Scientist: The target is the HTH-type transcriptional regulator MhqR from Methylobacterium dankookense: MRTWLRLLACSTLIENEIRSRLREQFNSTLPRFDLLAQLDKAEDGLVLSEASKLLMVSAGNVTAVVEKLLASRFITRQQSPSDRRVQIIRITEAGRATFRGMAEAHNRWIEELCADLSDSEVVTLMEHLNRLRSSVQERIAPR

The starting nanobody, numbered sequentially along its chain, is: QVQLQESGGGLVQAGGSLRLSCAASGNPYLRFLMGWYRQAPGKEREFVAAILLSGGTTYADSVKGRFTISRDNAKNTVYLQMNSLKPEDTAVYYCASGGFSYWGQGTQVTVSS

Modelled complex:
Amino acid sequence: MRTWLRLLACSTLIENEIRSRLREQFNSTLPRFDLLAQLDKAEDGLVLSEASKLLMVSAGNVTAVVEKLLASRFITRQQSPSDRRVQIIRITEAGRATFRGMAEAHNRWIEELCADLSDSEVVTLMEHLNRLRSSVQERIAPR
Amino acid sequence: QVQLQESGGGLVQAGGSLRLSCAASGNPYLRFLMGWYRQAPGKEREFVAAILLSGGTTYADSVKGRFTISRDNAKNTVYLQMNSLKPEDTAVYYCASGGFSYWGQGTQVTVSS
């Protein structure tokens, strides 16, 4: 079906452009952006093993992502008080600032990339994408 | 491809005020998020404050309530208003942009007791 190939091409084009702009404008990457997003929502931080699971699909090297964010001082890492083998990571104020900057820029990039679609065309596309997602989810095994 | 020029540093007595400026030029995409770091002698650089192009702000806990970051987008300039200054605020202050990867030369702030 040509619809699938068109969807794949659009997704790939958008992802590649977002990746390029994160590198150029923020010296960052999608996995770093994703981890900061998760930590911004997590008031008490995340256990490092849980953060690794969240990034497993999108990052080839979770250790490298964490080490880069530590070096930039965008996150901190400390032992859990209840289990010294457990590491907890938390976002810093500098990390939160850069995440919020990237999130704001990302919204503007998507608006620009979709600029040729009218508001009604966007609504229709979202309806079709939601139905496609549901159809696929019903037919695949839980992961 | 962004040039950042700080100004406004100097010597001030404790309790006093100072206003830093950072004029930015070059790639406008590197100016979405701008901020200030500082570095005291023998210490690592520390985050002070940041401002989004939209005006949203973030502050380090040590400066909340005393420092105010602002920007004038028409002039491509970011300001740091520093009030109730303390000797521990003594540092070189750096303007930063581009995910805090690009830095100015810095301006010295010295707060005497």

Colleague: All the structures and binding effects here come from computation, not measurement.

Scientist: What happens with L33F in the nanobody's CDR1 and S54T in CDR2?

Colleague: That variant is predicted to bind more weakly than the starting design. Originally, L33 rests against the target's A97 and T98, and S54 hydrogen bonds to the target's E104. The variant has no reliable placement on the target. Both replacements add bulk, so crowding is plausible, but either could be responsible.

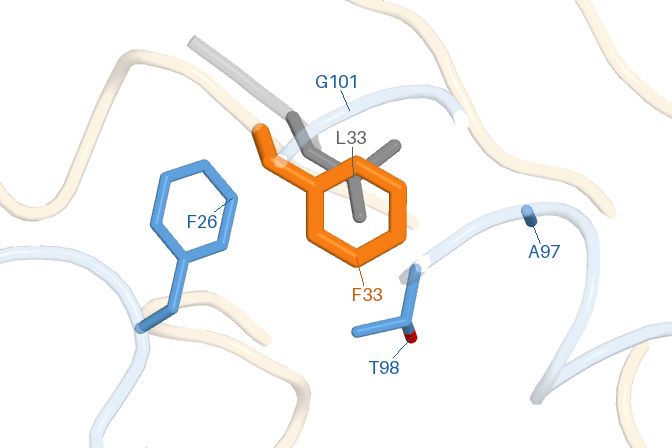
L33F is shown near target F26, A97, T98 and G101, with the old side chain gray, the new one orange and target residues blue. Only one of the repeated predictions is pictured each time, with dashes for its possible hydrogen bonds; the discussion ignores those that don't recur across predictions.

Scientist: How about S54G with Y59K, both in CDR2?

Colleague: The pair scores below the starting design. Glycine removes the hydroxyl that can bond to target E104, while lysine replaces a tyrosine that only grazes target E93. A positive charge near that glutamate might seem attractive, but the modelled complex is too uncertain to show whether they meet.

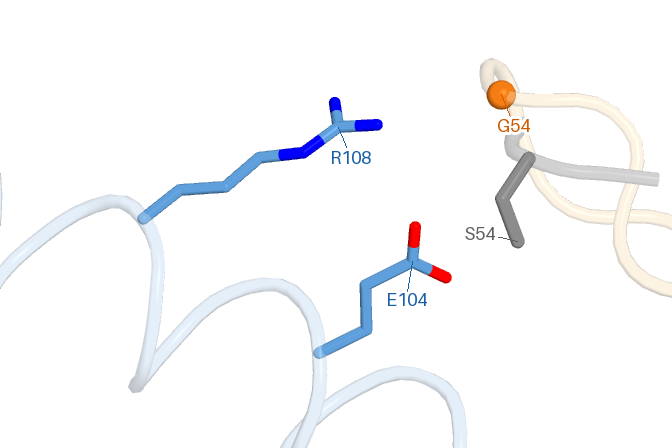
S54G is shown with target E104 and R108.

Scientist: And L53E in CDR2 with G99V in CDR3?

Colleague: They are predicted to be deleterious, with no dependable binding arrangement. In the starting design, L53 brushes target E104 and R108, and G99 lies lightly against target Q25, F26, F74 and T98. The new glutamate might be repelled by E104, or valine might need room that glycine does not.

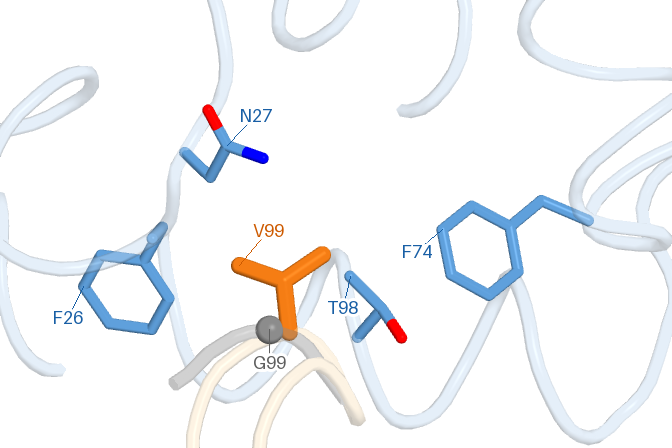
G99V is shown with target F26, N27, F74 and T98.

Scientist: What does L33V do on its own?

Colleague: It comes out far ahead in the prediction and becomes the running best. Where leucine lies against target A97 and T98, valine nestles against target F26 and G101. My inference is that the shorter hydrophobic side chain fits more closely against this helical surface, where G101 has no side chain to hold it away.

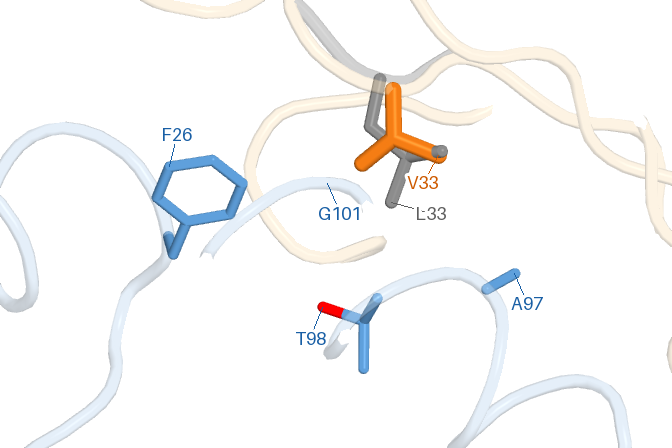
L33V is shown with target F26, A97, T98 and G101.

Scientist: Keeping V33, what if we add L30I in CDR1 and L52N in CDR2?

Colleague: Predicted binding is much weaker. L30 leans on target Q25, whereas isoleucine finds no lasting contact. L52 sits against target R100, whereas asparagine only skims R100 and E104. The binder's S54 gains a backbone hydrogen bond to E104, but its S101 loses a bond to target N27. Those losses probably outweigh the gain.

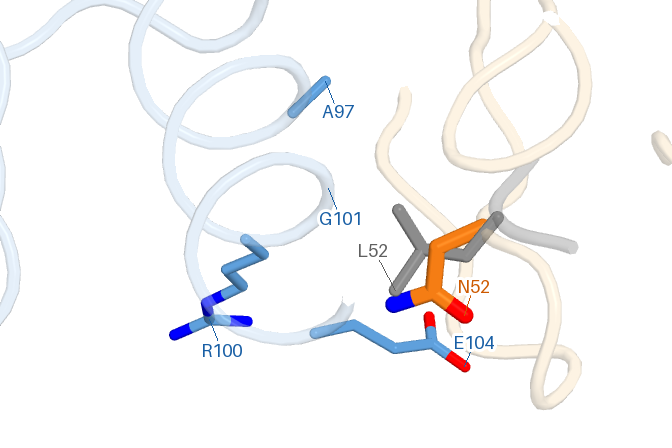
L52N is shown with target A97, R100, G101 and E104.

Scientist: How does V33M with Y59R compare?

Colleague: It scores far below the running best. The variant gives up the valine against target F26 and G101 and the tyrosine at the fringe of target E93, and its position on the target is unresolved. Methionine may be too long for a spot that suits valine, although arginine could also be the problem.

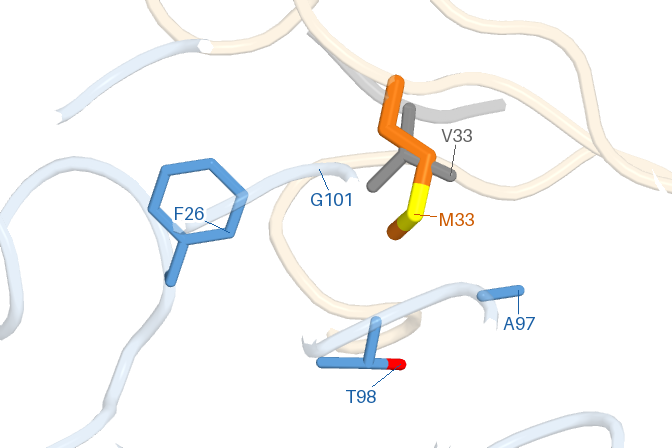
V33M is shown with target F26, A97, T98 and G101.

Scientist: What about S54H alone?

Colleague: That mutation is predicted to be strongly deleterious. Serine's hydrogen bond to target E104 gives way to an interface that cannot be modelled with confidence. Histidine can donate hydrogen bonds too, but its ring has a different size and reach. Taken with the threonine and glycine variants, this suggests serine's particular geometry matters.

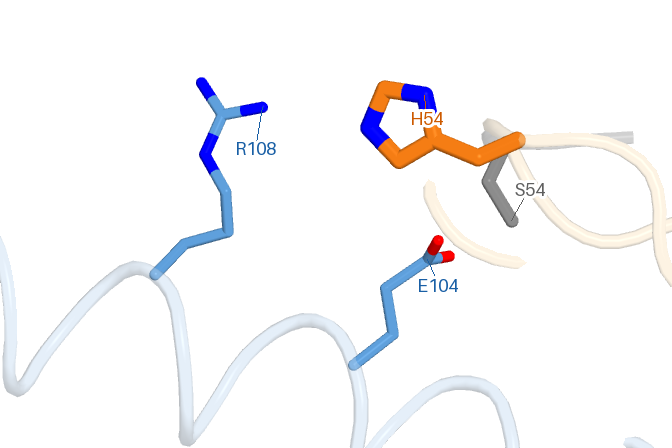
S54H is shown with target E104 and R108.

Scientist: Suppose we combine L53Y in CDR2 with S101N in CDR3?

Colleague: The combination falls far behind in the prediction. In the running best, L53 just reaches target E104, and S101 hydrogen bonds to target N27. Both replacements are larger, and asparagine would hold its polar atoms farther out than serine does. With no trustworthy structure for the variant, I can't tell which matters.

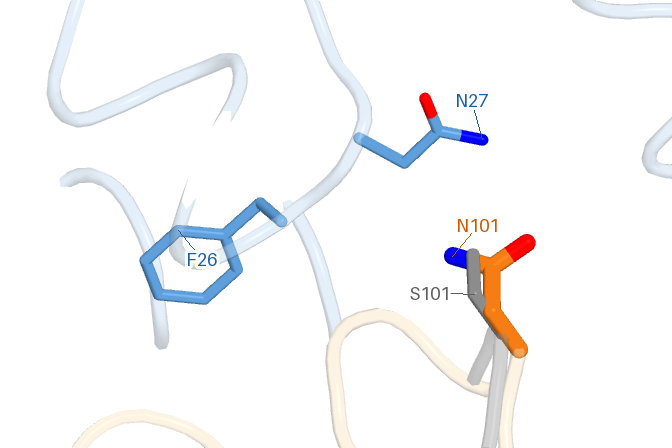
S101N is shown with target F26 and N27.

Scientist: And L52I together with S101A?

Colleague: This variant is predicted to bind more weakly than the running best. Isoleucine keeps leucine's contact with target R100 and extends it to G101 and E104, and the binder's S54 adds a backbone hydrogen bond to E104. Alanine, however, has no hydroxyl to bond with target N27 and makes no steady contact. That loss may cost more than the extra packing supplies.

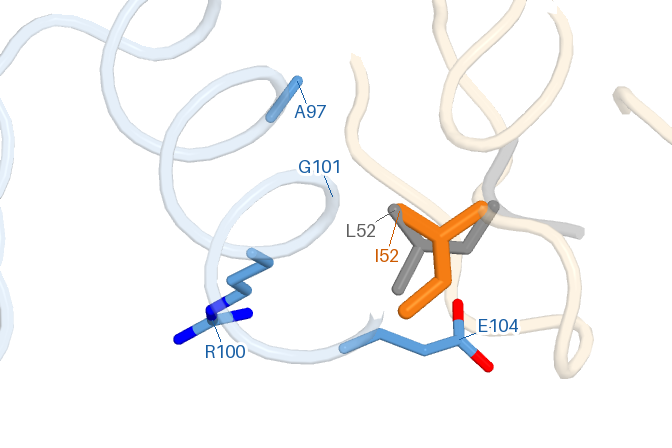
L52I is shown with target A97, R100, G101 and E104.

Scientist: Where does Y59V with F100V in CDR3 land?

Colleague: Far below the running best, and without a convincing modelled complex. Y59 has only a glancing contact with target E93, but F100 fits against target F74, A94, A97 and T98. Shrinking that ring to valine seems the likelier cause, though the pair cannot establish it.

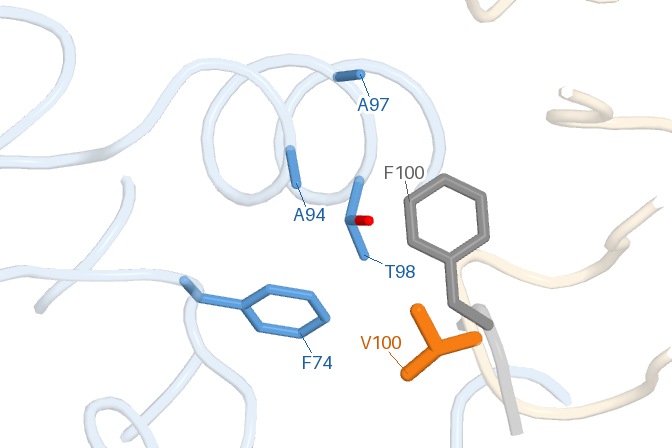
F100V is shown with target F74, A94, A97 and T98.

Scientist: What comes of Y29R in CDR1 with L52T?

Colleague: They are predicted to be beneficial, and both carry forward into the new running best. Arginine lies against target Q25, as tyrosine does. Threonine retains the contact with target R100 and also touches and hydrogen bonds to E104, a good partner for a hydroxyl. That bond may help, but neither mutation is tested alone. The backbone bond from the binder's S54 to E104 also appears, as it does in the lower-scoring L52N and L52I variants, so it is evidently not sufficient.

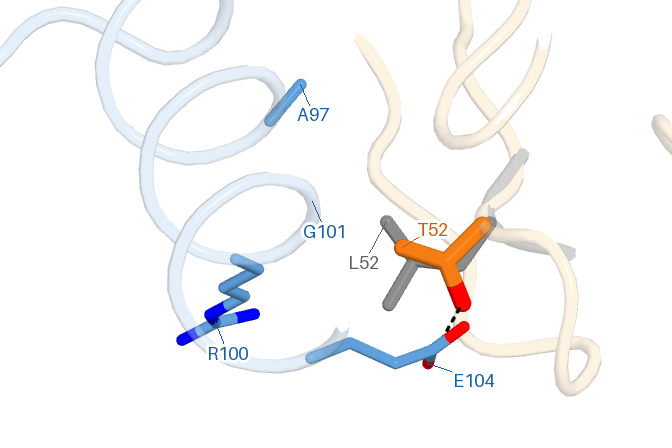
L52T is shown with target A97, R100, G101 and E104.

Scientist: From there, what does F100L do?

Colleague: It comes out far behind in the prediction. Phenylalanine presses against target F74, A97 and T98, while leucine merely grazes A94 and A97. The binder's neighbouring S101 also loses its hydrogen bond to target N27. Being hydrophobic is apparently not enough here: the broad ring may both cover the patch and steady the loop.

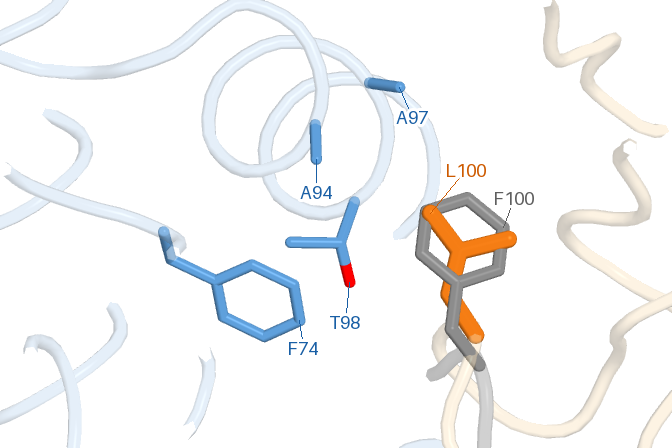
F100L is shown with target F74, A94, A97 and T98.

Scientist: And G98V, also in CDR3?

Colleague: It is predicted to bind much more weakly. G98 has only faint contact with target Q25 and F26, yet the valine variant has no well-defined placement. Glycine may permit a close approach or a backbone shape that valine cannot adopt, so light contact need not mean spare room.

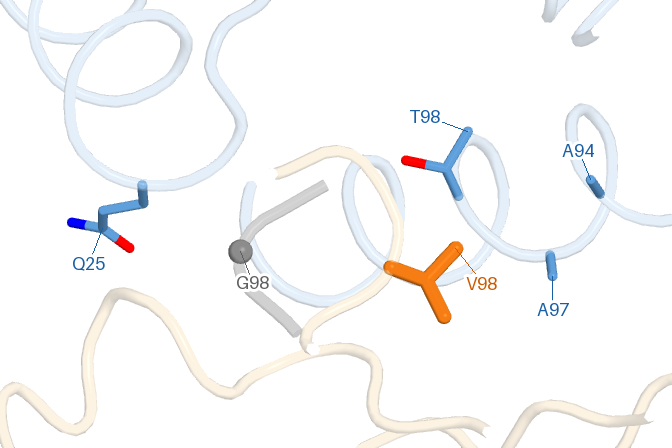
G98V is shown with target Q25, A94, A97 and T98, with the variant laid onto the earlier design's pose.

Scientist: How do R31F and F32N fare in CDR1?

Colleague: The pair scores above the running best and takes its place. Position 31 has no persistent target contact with either side chain. F32 rests on target F26, A105 and R108, while asparagine keeps the F26 contact and hydrogen bonds to Q25 and R108. The binder's V33 loses its packing against target G101. An amide both donates and accepts hydrogen bonds, which plausibly suits these polar neighbours, but an indirect contribution from R31F remains possible.

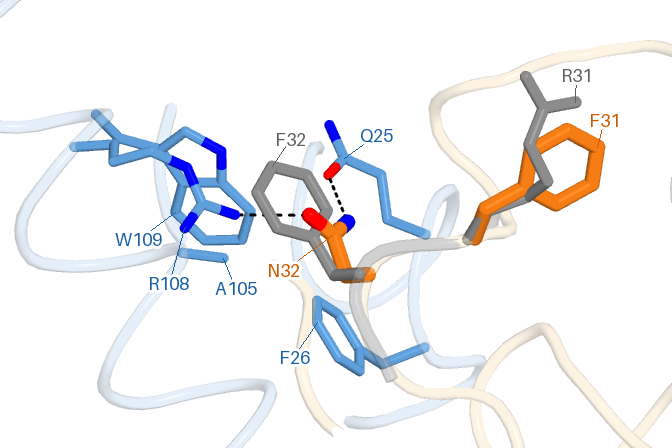
F32N and R31F are shown with target Q25, F26, A105, R108 and W109.

Scientist: What is the effect of S101P on that design?

Colleague: It is deleterious in the prediction. Serine hydrogen bonds to target N27, which proline hardly reaches. Other contacts shift too: the binder's F100 gains target Q25 and F26 but loses F74, its V33 trades F26 for G101, and its T52 stops packing against R100. Proline removes the hydroxyl and restricts the backbone, and either could unsettle the fit.

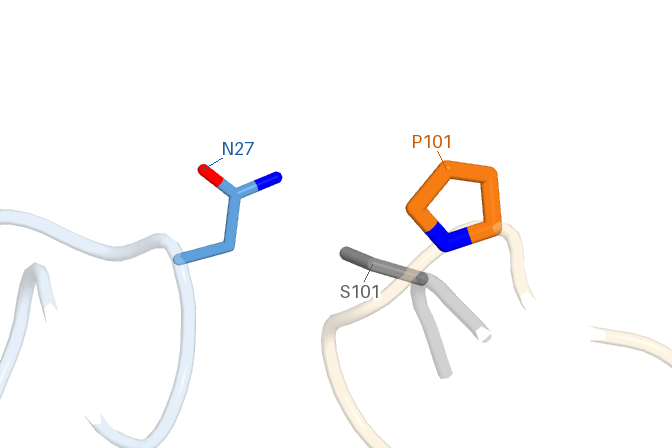
S101P is shown with target N27.

Scientist: Which design is best overall?

Colleague: The one carrying Y29R, R31F, F32N, L33V and L52T. It scores far above the starting nanobody and has a confidently predicted interface. Its sequence is: QVQLQESGGGLVQAGGSLRLSCAASGNPRLFNVMGWYRQAPGKEREFVAAITLSGGTTYADSVKGRFTISRDNAKNTVYLQMNSLKPEDTAVYYCASGGFSYWGQGTQVTVSS

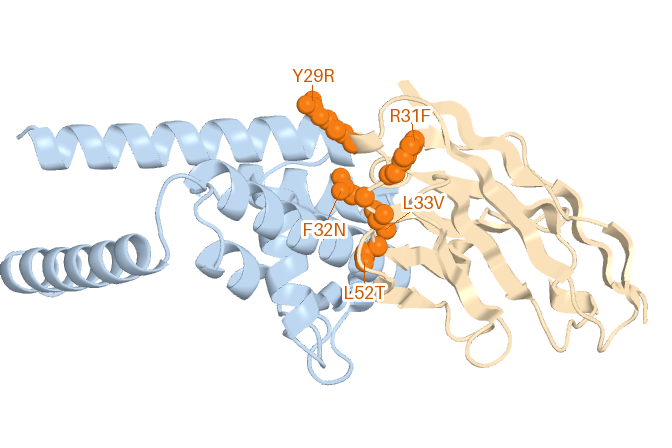
The whole final complex is shown with the target pale blue, the binder pale orange and the side chains that differ from the start as orange spheres.

Scientist: So what does this target want from a binder?

Colleague: The predictions favor a compact hydrophobic valine at binder position 33, against target F26, and an aromatic phenylalanine at 100, against target F74, A97 and T98. Around these, they favor small polar side chains: the binder's S101 bonding to target N27, T52 and S54 to target E104, and N32 to target Q25 and R108. The support for T52 and N32 comes only from paired mutations.

The binder's R29 and L30 cover target Q25, and its F47 and T58 lie against target E93 and A97. Framework E44 forms a salt bridge with target R73, to which framework R45 adds a backbone hydrogen bond. The binder's D61 sits near the like-charged target E93, a possible repulsion that remains untested.

As for what to avoid, the predictions disfavor shrinking F100, replacing G98 with valine, and putting histidine at 54 or proline at 101. Less directly, paired mutations also argue against larger side chains at 33 and 99.